# Fitting a minibinder helix to a bacterial oxidoreductase domain

The target is a bacterial oxidoreductase molybdopterin-binding domain-containing protein, possibly just one domain of it: MNDELVLRIEGHVESPREFRVEDLRGLADDWQVKDVTRLGMKRGGDAVQLAGLLASVQLLDGATHLGLHGTRDNFHASIPLGPVLEKAIVIYEKDGQPLDVNVGGPFRFFIPDHAACHTDEIDECANVKFLDRIELTVGKGFDNRPQDDEEHAKLHENDPG

The starting design is a 63-residue helical minibinder: DIEEIIKYLSKIAKAKGNITALIIIIILKKAIKKLKESGGGSSGIKAEIKSLLEKLRELLKKR

Co-folded model of the target and the binder:
């Protein structure tokens, strides 16, 4: 049992919080998403909607951006929150078990049909592995992604999904 | 008509960049779906919808 496997939600929020798998599973059924392959992922799993997570921590006025952090891979991105809010999900289990590290667990961030969000800032973040922290910010936060189109395309091609 | 009201308020919320309002709109859409599935008879769901609309209007009136 790995009690240290948590997803942190922090930043411009009233109640910063750590979520274990059981905490995510405990969010209302209306926020739960069964079988993410129906949304275009190659690998299965069960998820919770980002909006449901954010409702549980109560945003402070003026939040505009979503920080996505995969610390073990030194991945840090900041994207506009509004365009992704309705579709974005966090995948947190499969067949009642935490996601294995070999499939990018324990938590993954996914945006179904991200092209419909109409922003180039999102492409690299459509499928984030090893997610350990979500950060709410006023304005763009820390982002260490490649800046040019060639680097962006290369990074996207290495995504298994 | 509540669906047209929600479309209008969603436009305003997006234009203002009000993330809290956008979350409330998502919750409101879910509550409306539950009401339709219940045949419109749940007083609890109706009360929730009314409360969410009032909160949404207050959020979008702020400058």
């Amino acid at each position: 049992m790995n009690d240290e496997l948590v997803l942190r939600i922090e930043g411009h929020v009233e109640s910063p919080r750590e979520f274990r798998v059981e905490d995510l599973r405990g969010l209302a059924d209306d926020w739960q998403v069964k079988d993410v392959t129906r949304l275009g992922m190659k690998r299965g799993g069960d998820a919770v909607q980002l909006a449901g997570l954010l409702a549980s921590v109560q945003l402070l006025d003026g939040a505009t951006h979503l920080g996505l952090h995969g610390t073990r891979d030194n991945f840090h991105a900041s994207i506009p929150l509004g365009p992704v809010l309705e579709k974005a999900i966090v995948i947190y289990e499969k067949d009642g078990q935490p996601l294995d590290v070999n499939v990018g667990g324990p938590f993954r961030f996914f945006i179904p049909d991200h092209a419909a969000c109409h922003t180039d800032e999102i492409d690299e973040c459509a499928n984030v592995k090893f997610l350990d922290r979500i950060e709410l910010t006023v304005g763009k936060g820390f982002d260490n992604r490649p800046q040019d189109d060639e680097e962006h395309a290369k990074l996207h091609e290495n995504d298994p999904g | 008509d509540i669906e047209e009201i929600i479309k209008y308020l969603s436009k305003i919320a997006k234009a203002k960049g009000n993330i809290t309002a956008l979350i409330i709109i998502i919750i409101l859409k879910k509550a409306i779906k539950k009401l339709k599935e219940s045949g419109g008879g749940s007083s609890g769901i109706k009360a929730e919808i009314k409360s969410l609309l009032e909160k949404l209007r207050e959020l979008l009136k702020k400058r």

Every structure and outcome here is a prediction, with no binding measurements behind it.

The binder meets the target through its second helix. Binder residues I19, L22, I23, I26 and I27 form a nonpolar stripe over the target's W31, L54, L59, L81 and L85. Further along, binder K29 and K34 make salt bridges to target E86 and D30 respectively, while binder K30 reaches target D30, W31 and Q49. Each variant is built on the working design, the best so far, and compared with it.

## The nonpolar stripe and its neighbours

The first mutation is I19M, at the start of the binding helix, where isoleucine rests against target loop residues L59 and L81. Predicted affinity increases. Methionine keeps those contacts and adds target G82, while binder I26 picks up target A51. A longer, unbranched side chain probably reaches more easily into the space beside the glycine. M19 joins the working design.

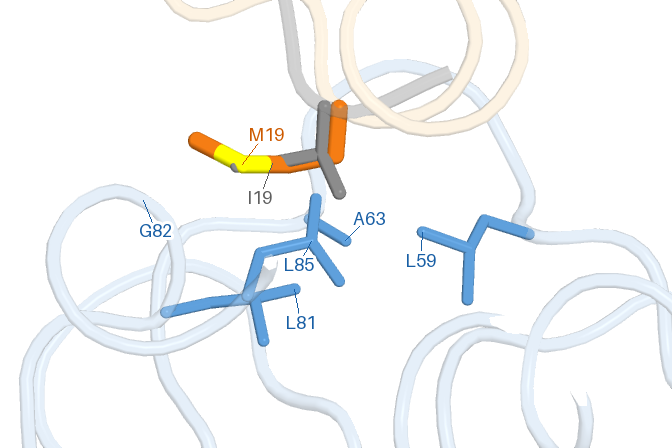
I19M near target L59, L81, G82 and L85, with the old side chain gray, the new one orange and target residues blue. Dashes in these pictures mark polar contacts in a single prediction; the discussion ignores those that don't recur across predictions.

Next come I27Y and K30F. Both original residues lie against target W31, and the lysine also touches target D30 and hydrogen-bonds to its backbone and to Q49. This variant falls far behind in the prediction. Y27 adds target A55, but F30 cannot make the hydrogen bonds, and binder I26 loses target A51 and L85. Lost polar contacts and crowding by the rings are both plausible causes.

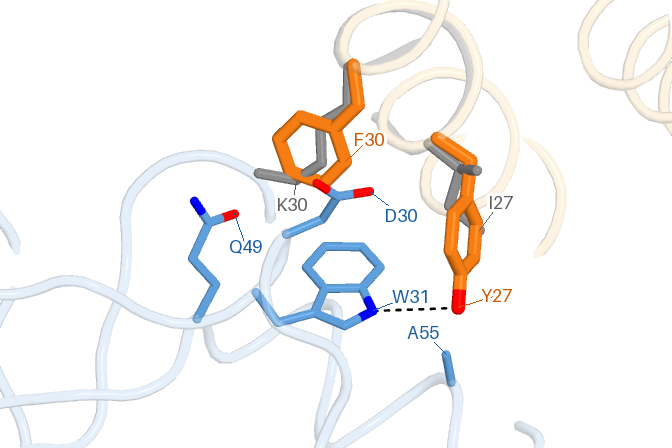
I27Y and K30F with target D30, W31, Q49 and A55.

T20P changes a threonine that only grazes target L59, and its companion I27M changes the isoleucine on target W31. Together they are predicted to improve binding. P20 nestles against the target's L59, L60 and D61, and M27 stays on W31. Binder M19 gains target L85, while I26 gives up A51. Proline is often tolerated in a helix's first turn, and its ring may suit this loop, though neither mutation is tested alone. Both enter the working design.

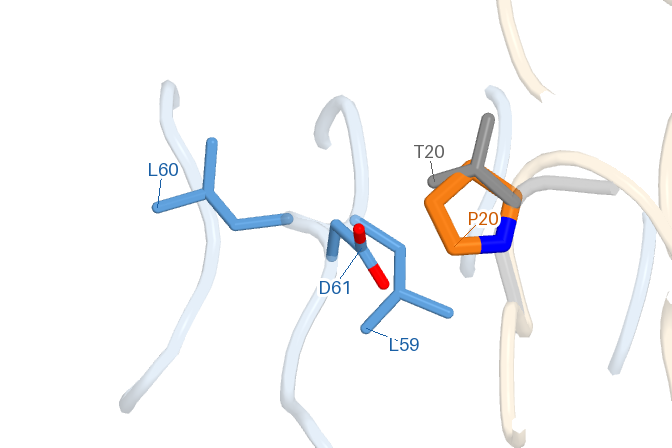
T20P beside target L59, L60 and D61.

I23V shortens a central side chain that touches target L54, L59 and L85. It comes with S51A, in the binder's third helix, which has no lasting target contact. Predicted affinity decreases. V23 keeps L85 and meets A55 but loses L54 and L59, and binder M19 slips off L85. Valine is one carbon smaller and may underfill this leucine cluster.

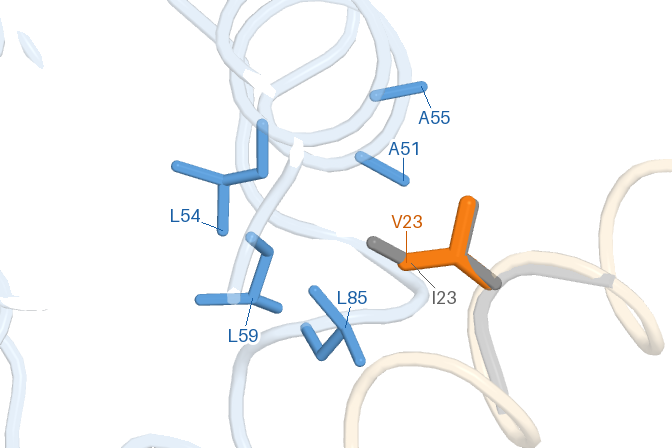
I23V among target A51, L54, A55, L59 and L85.

Another variant combines I23V, on the same leucines, with K62R, at a third-helix lysine that stays clear of the target. By the model, it is less likely to bind. The contacts shift as before and R62 finds no partner, which casts suspicion on the shared valine.

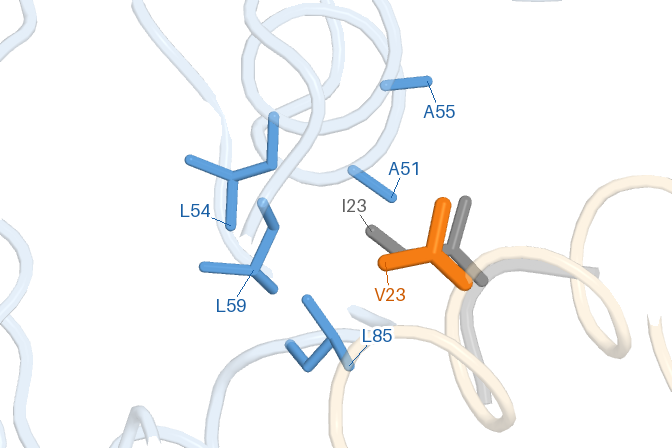
I23V, from the variant with K62R, near target L54, A55, L59 and L85.

L22Y and M27L alter the residues lying on target L85 and W31 respectively. The pair is predicted to impair binding. Both contacts survive, and Y22 even adds a hydrogen bond to target E86, so the contacts do not explain the decline. An extra hydrogen bond is no guarantee of a better design.

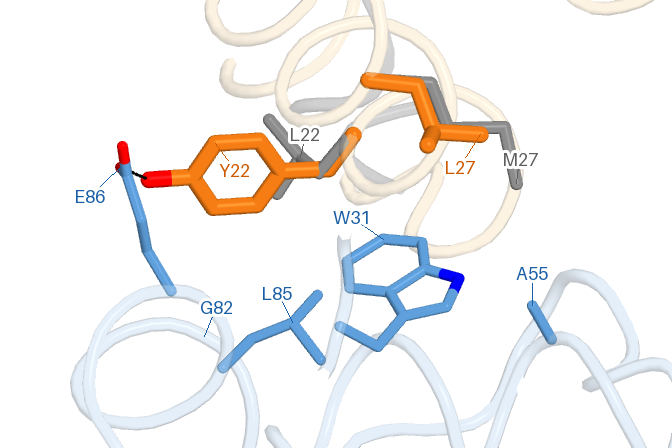
L22Y and M27L with target W31, L85 and E86.

## Around target D30 and D61

K33A trims a binding-helix lysine that has no persistent target contact. The prediction is essentially unchanged, and alanine makes no contact either. Binder M19 loses target L85 here too, so that contact alone seems a poor guide to outcome.

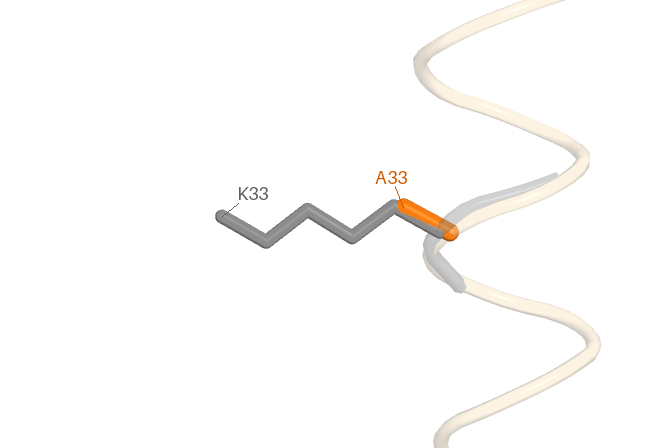
K33A, with no target residue close enough to draw.

R63N replaces the binder's last residue, which just brushes target D61. Predicted affinity holds level. Asparagine is equally peripheral, suggesting that the arginine's charge contributes little.

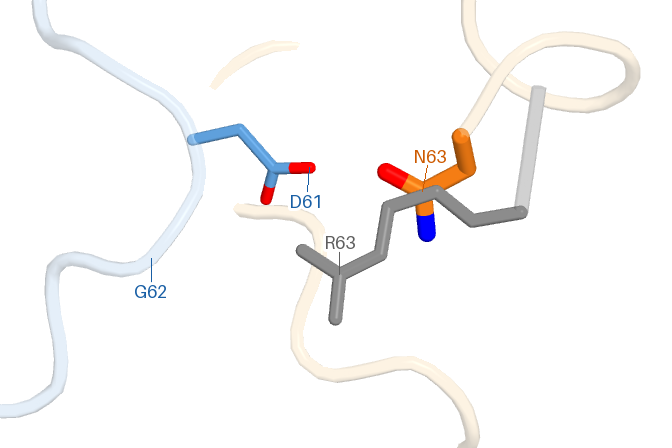
R63N near target D61 and G62.

K34R is then paired with R63N, changing the lysine salt-bridged to target D30 along with the arginine near D61. The variant comes out about even in the prediction. R34 preserves the bridge, as another long, positive side chain can, while N63 makes no stable contact and binder M19 leaves target L85.

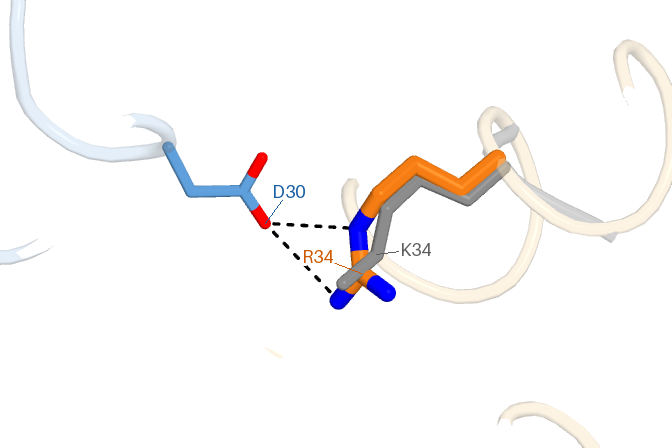
K34R, from the variant with R63N, beside target D30.

K34R on its own changes only that partner of target D30. Binding is predicted to stay much the same. The packing and salt bridge persist, and M19 again loses target L85. Lysine and arginine appear interchangeable here.

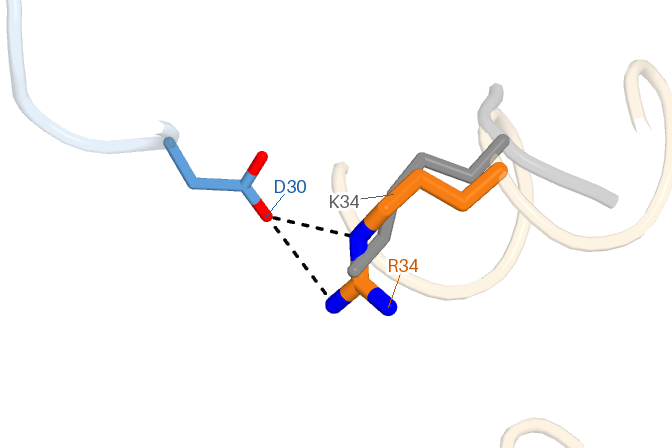
K34R alone, beside target D30.

I23V returns with R63N, altering the isoleucine in the target's leucine cluster and the arginine by D61. Predicted affinity drops. N63 now hydrogen-bonds to target D61, but V23 again loses L54 and L59, and M19 loses L85. Since R63N alone is neutral, the valine is the likely cause.

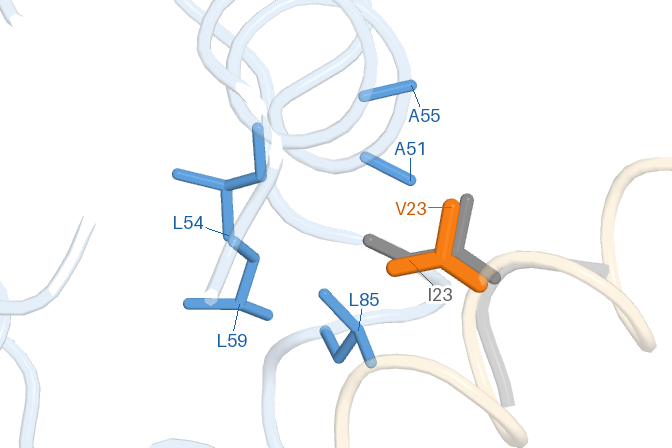
I23V, from the variant with R63N, near target L54, A55, L59 and L85.

K34R and K62R swap the lysine on target D30 and the uninvolved third-helix lysine. The model finds this variant about as likely to bind as the working design. R34 holds the salt bridge and R62 remains off the interface, as one might expect of such conservative exchanges.

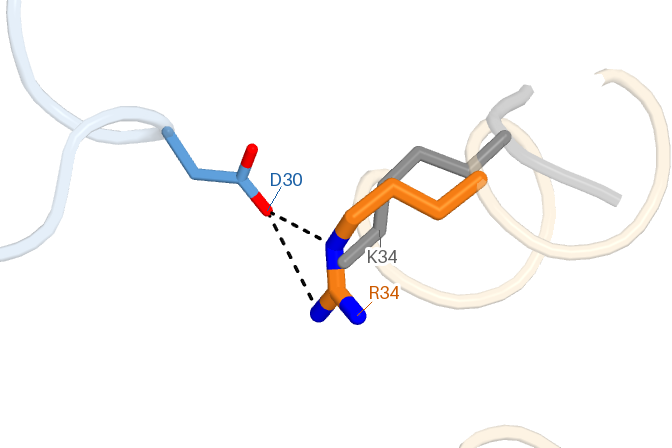
K34R, from the variant with K62R, beside target D30.

## The ends and flanks of the binding helix

M19V replaces the methionine now spanning target L81, G82 and L85, while R63V replaces the arginine skimming D61. Predicted affinity decreases sharply. V19 touches L59 and L81 but misses G82 and L85, binder P20 loses target L60 and D61, and V63 has no steady partner. A short, branched residue at 19 may unseat this end of the helix. That fits methionine's predicted advantage over isoleucine, although R63V could contribute.

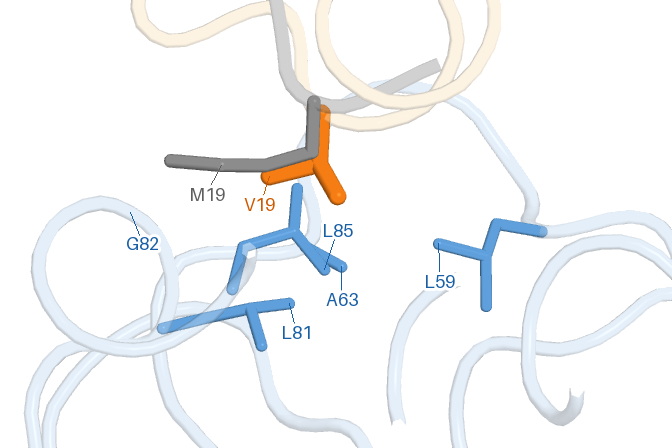
M19V near target L59, L81, G82 and L85.

K62R is now tried alone, at the lysine that sits clear of the target. Predicted binding hardly moves, and arginine also makes no lasting contact. This further implicates I23V in their earlier pairing.

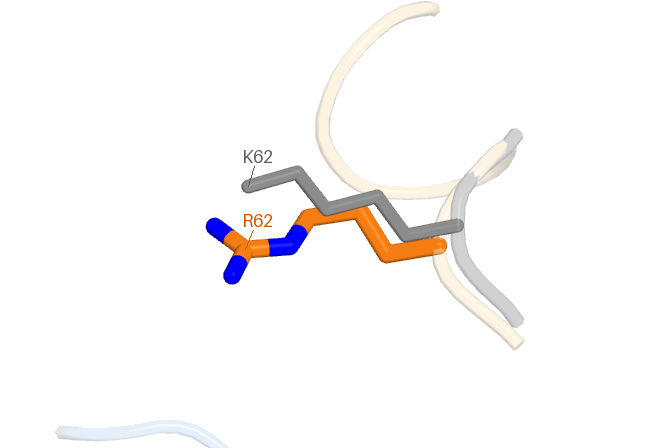
K62R, with no target residue within drawing range.

I26K puts a charge where isoleucine packs against target W31, L85 and E86, and K34H replaces the lysine bridging to D30. The combination comes out behind in the prediction. K26 keeps W31, gains A51, and bonds to both the backbone and the carboxylate of E86. However, it loses L85, and binder K29 loses its own bridge to E86. H34 still touches target D30, with a hydrogen bond in place of the salt bridge. The new charge pair may merely displace an existing one at the expense of nonpolar packing, but either mutation could be responsible.

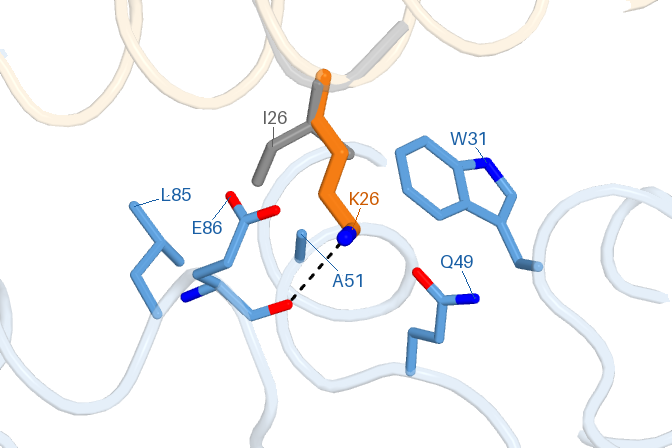
I26K among target W31, Q49, A51, L85 and E86.

N18T changes a binder loop residue in glancing contact with target D61. Alongside it, K30H changes the lysine that packs on target D30 and W31 and hydrogen-bonds to Q49 and the D30 backbone. By the model, this variant is much less likely to bind. T18 stays marginal, while H30 retains only W31. Both variants that replace K30 lose its hydrogen bonds and fare much worse in the prediction, which suggests its reach and amino group matter, though neither isolates the change.

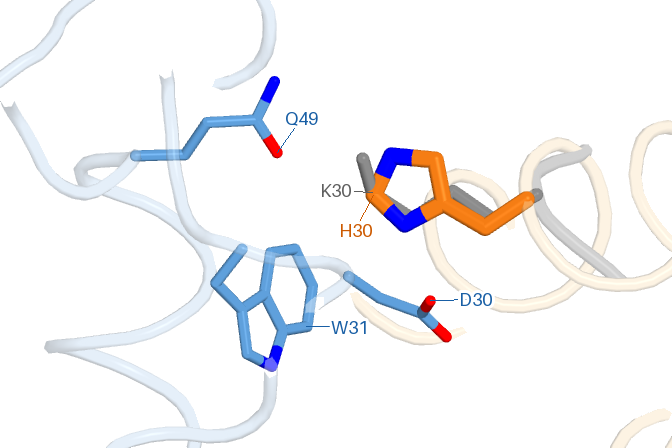
K30H with target D30, W31 and Q49.

S10K lengthens a serine in the binder's first helix that has no regular target contact. Predicted affinity stays about the same. K10 forms a salt bridge with target E86, but binder K29 already pairs with that glutamate, so another partner may add little.

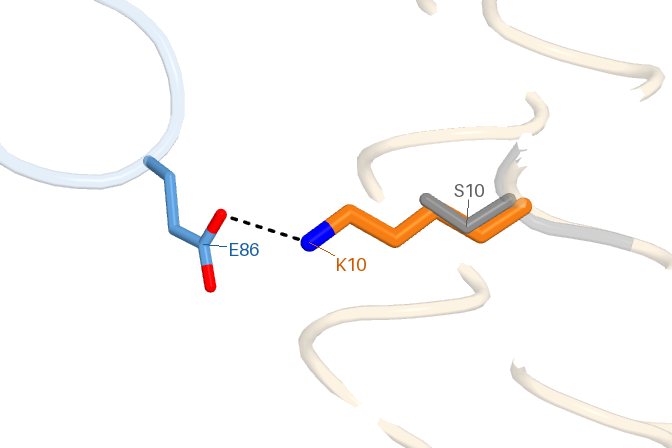
S10K beside target E86.

## What this surface asks of a binder

The best design carries I19M, T20P and M27 in place of I27. It comes out ahead of the start in the prediction, and its interface is modelled with confidence: DIEEIIKYLSKIAKAKGNMPALIIIIMLKKAIKKLKESGGGSSGIKAEIKSLLEKLRELLKKR

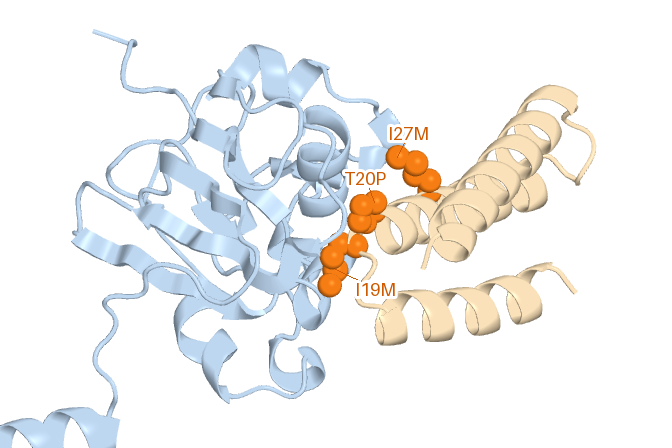
The final complex, with the target pale blue, the binder pale orange and side chains that differ from the start as orange spheres.

The predictions favor a well-filled nonpolar stripe on the binding helix. Binder position 19 suits a long, flexible methionine against target L81, G82 and L85, and position 23 suits isoleucine among L54, L59 and L85. Proline at 20, on the target's L59–D61 loop, and methionine at 27, on W31, are favored as a pair. L22 and I26 complete the packing around target L85.

At the polar edge, the predictions favor keeping binder K30 for its hydrogen bonds to target Q49 and the D30 backbone. The best design also keeps K29 against target E86, and either lysine or arginine serves at 34 opposite D30. The substitutions tried alone at binder positions 10, 33, 62 and 63 make little predicted difference.

The clearest thing to avoid is valine at 23. Valine at 19, rings at 30, tyrosine at 22 or 27, leucine at 27, lysine at 26 and histidine at 34 also warrant caution, although each is seen only alongside another mutation. On this surface, preserving the packing and the existing polar anchors looks more useful than adding new polar contacts.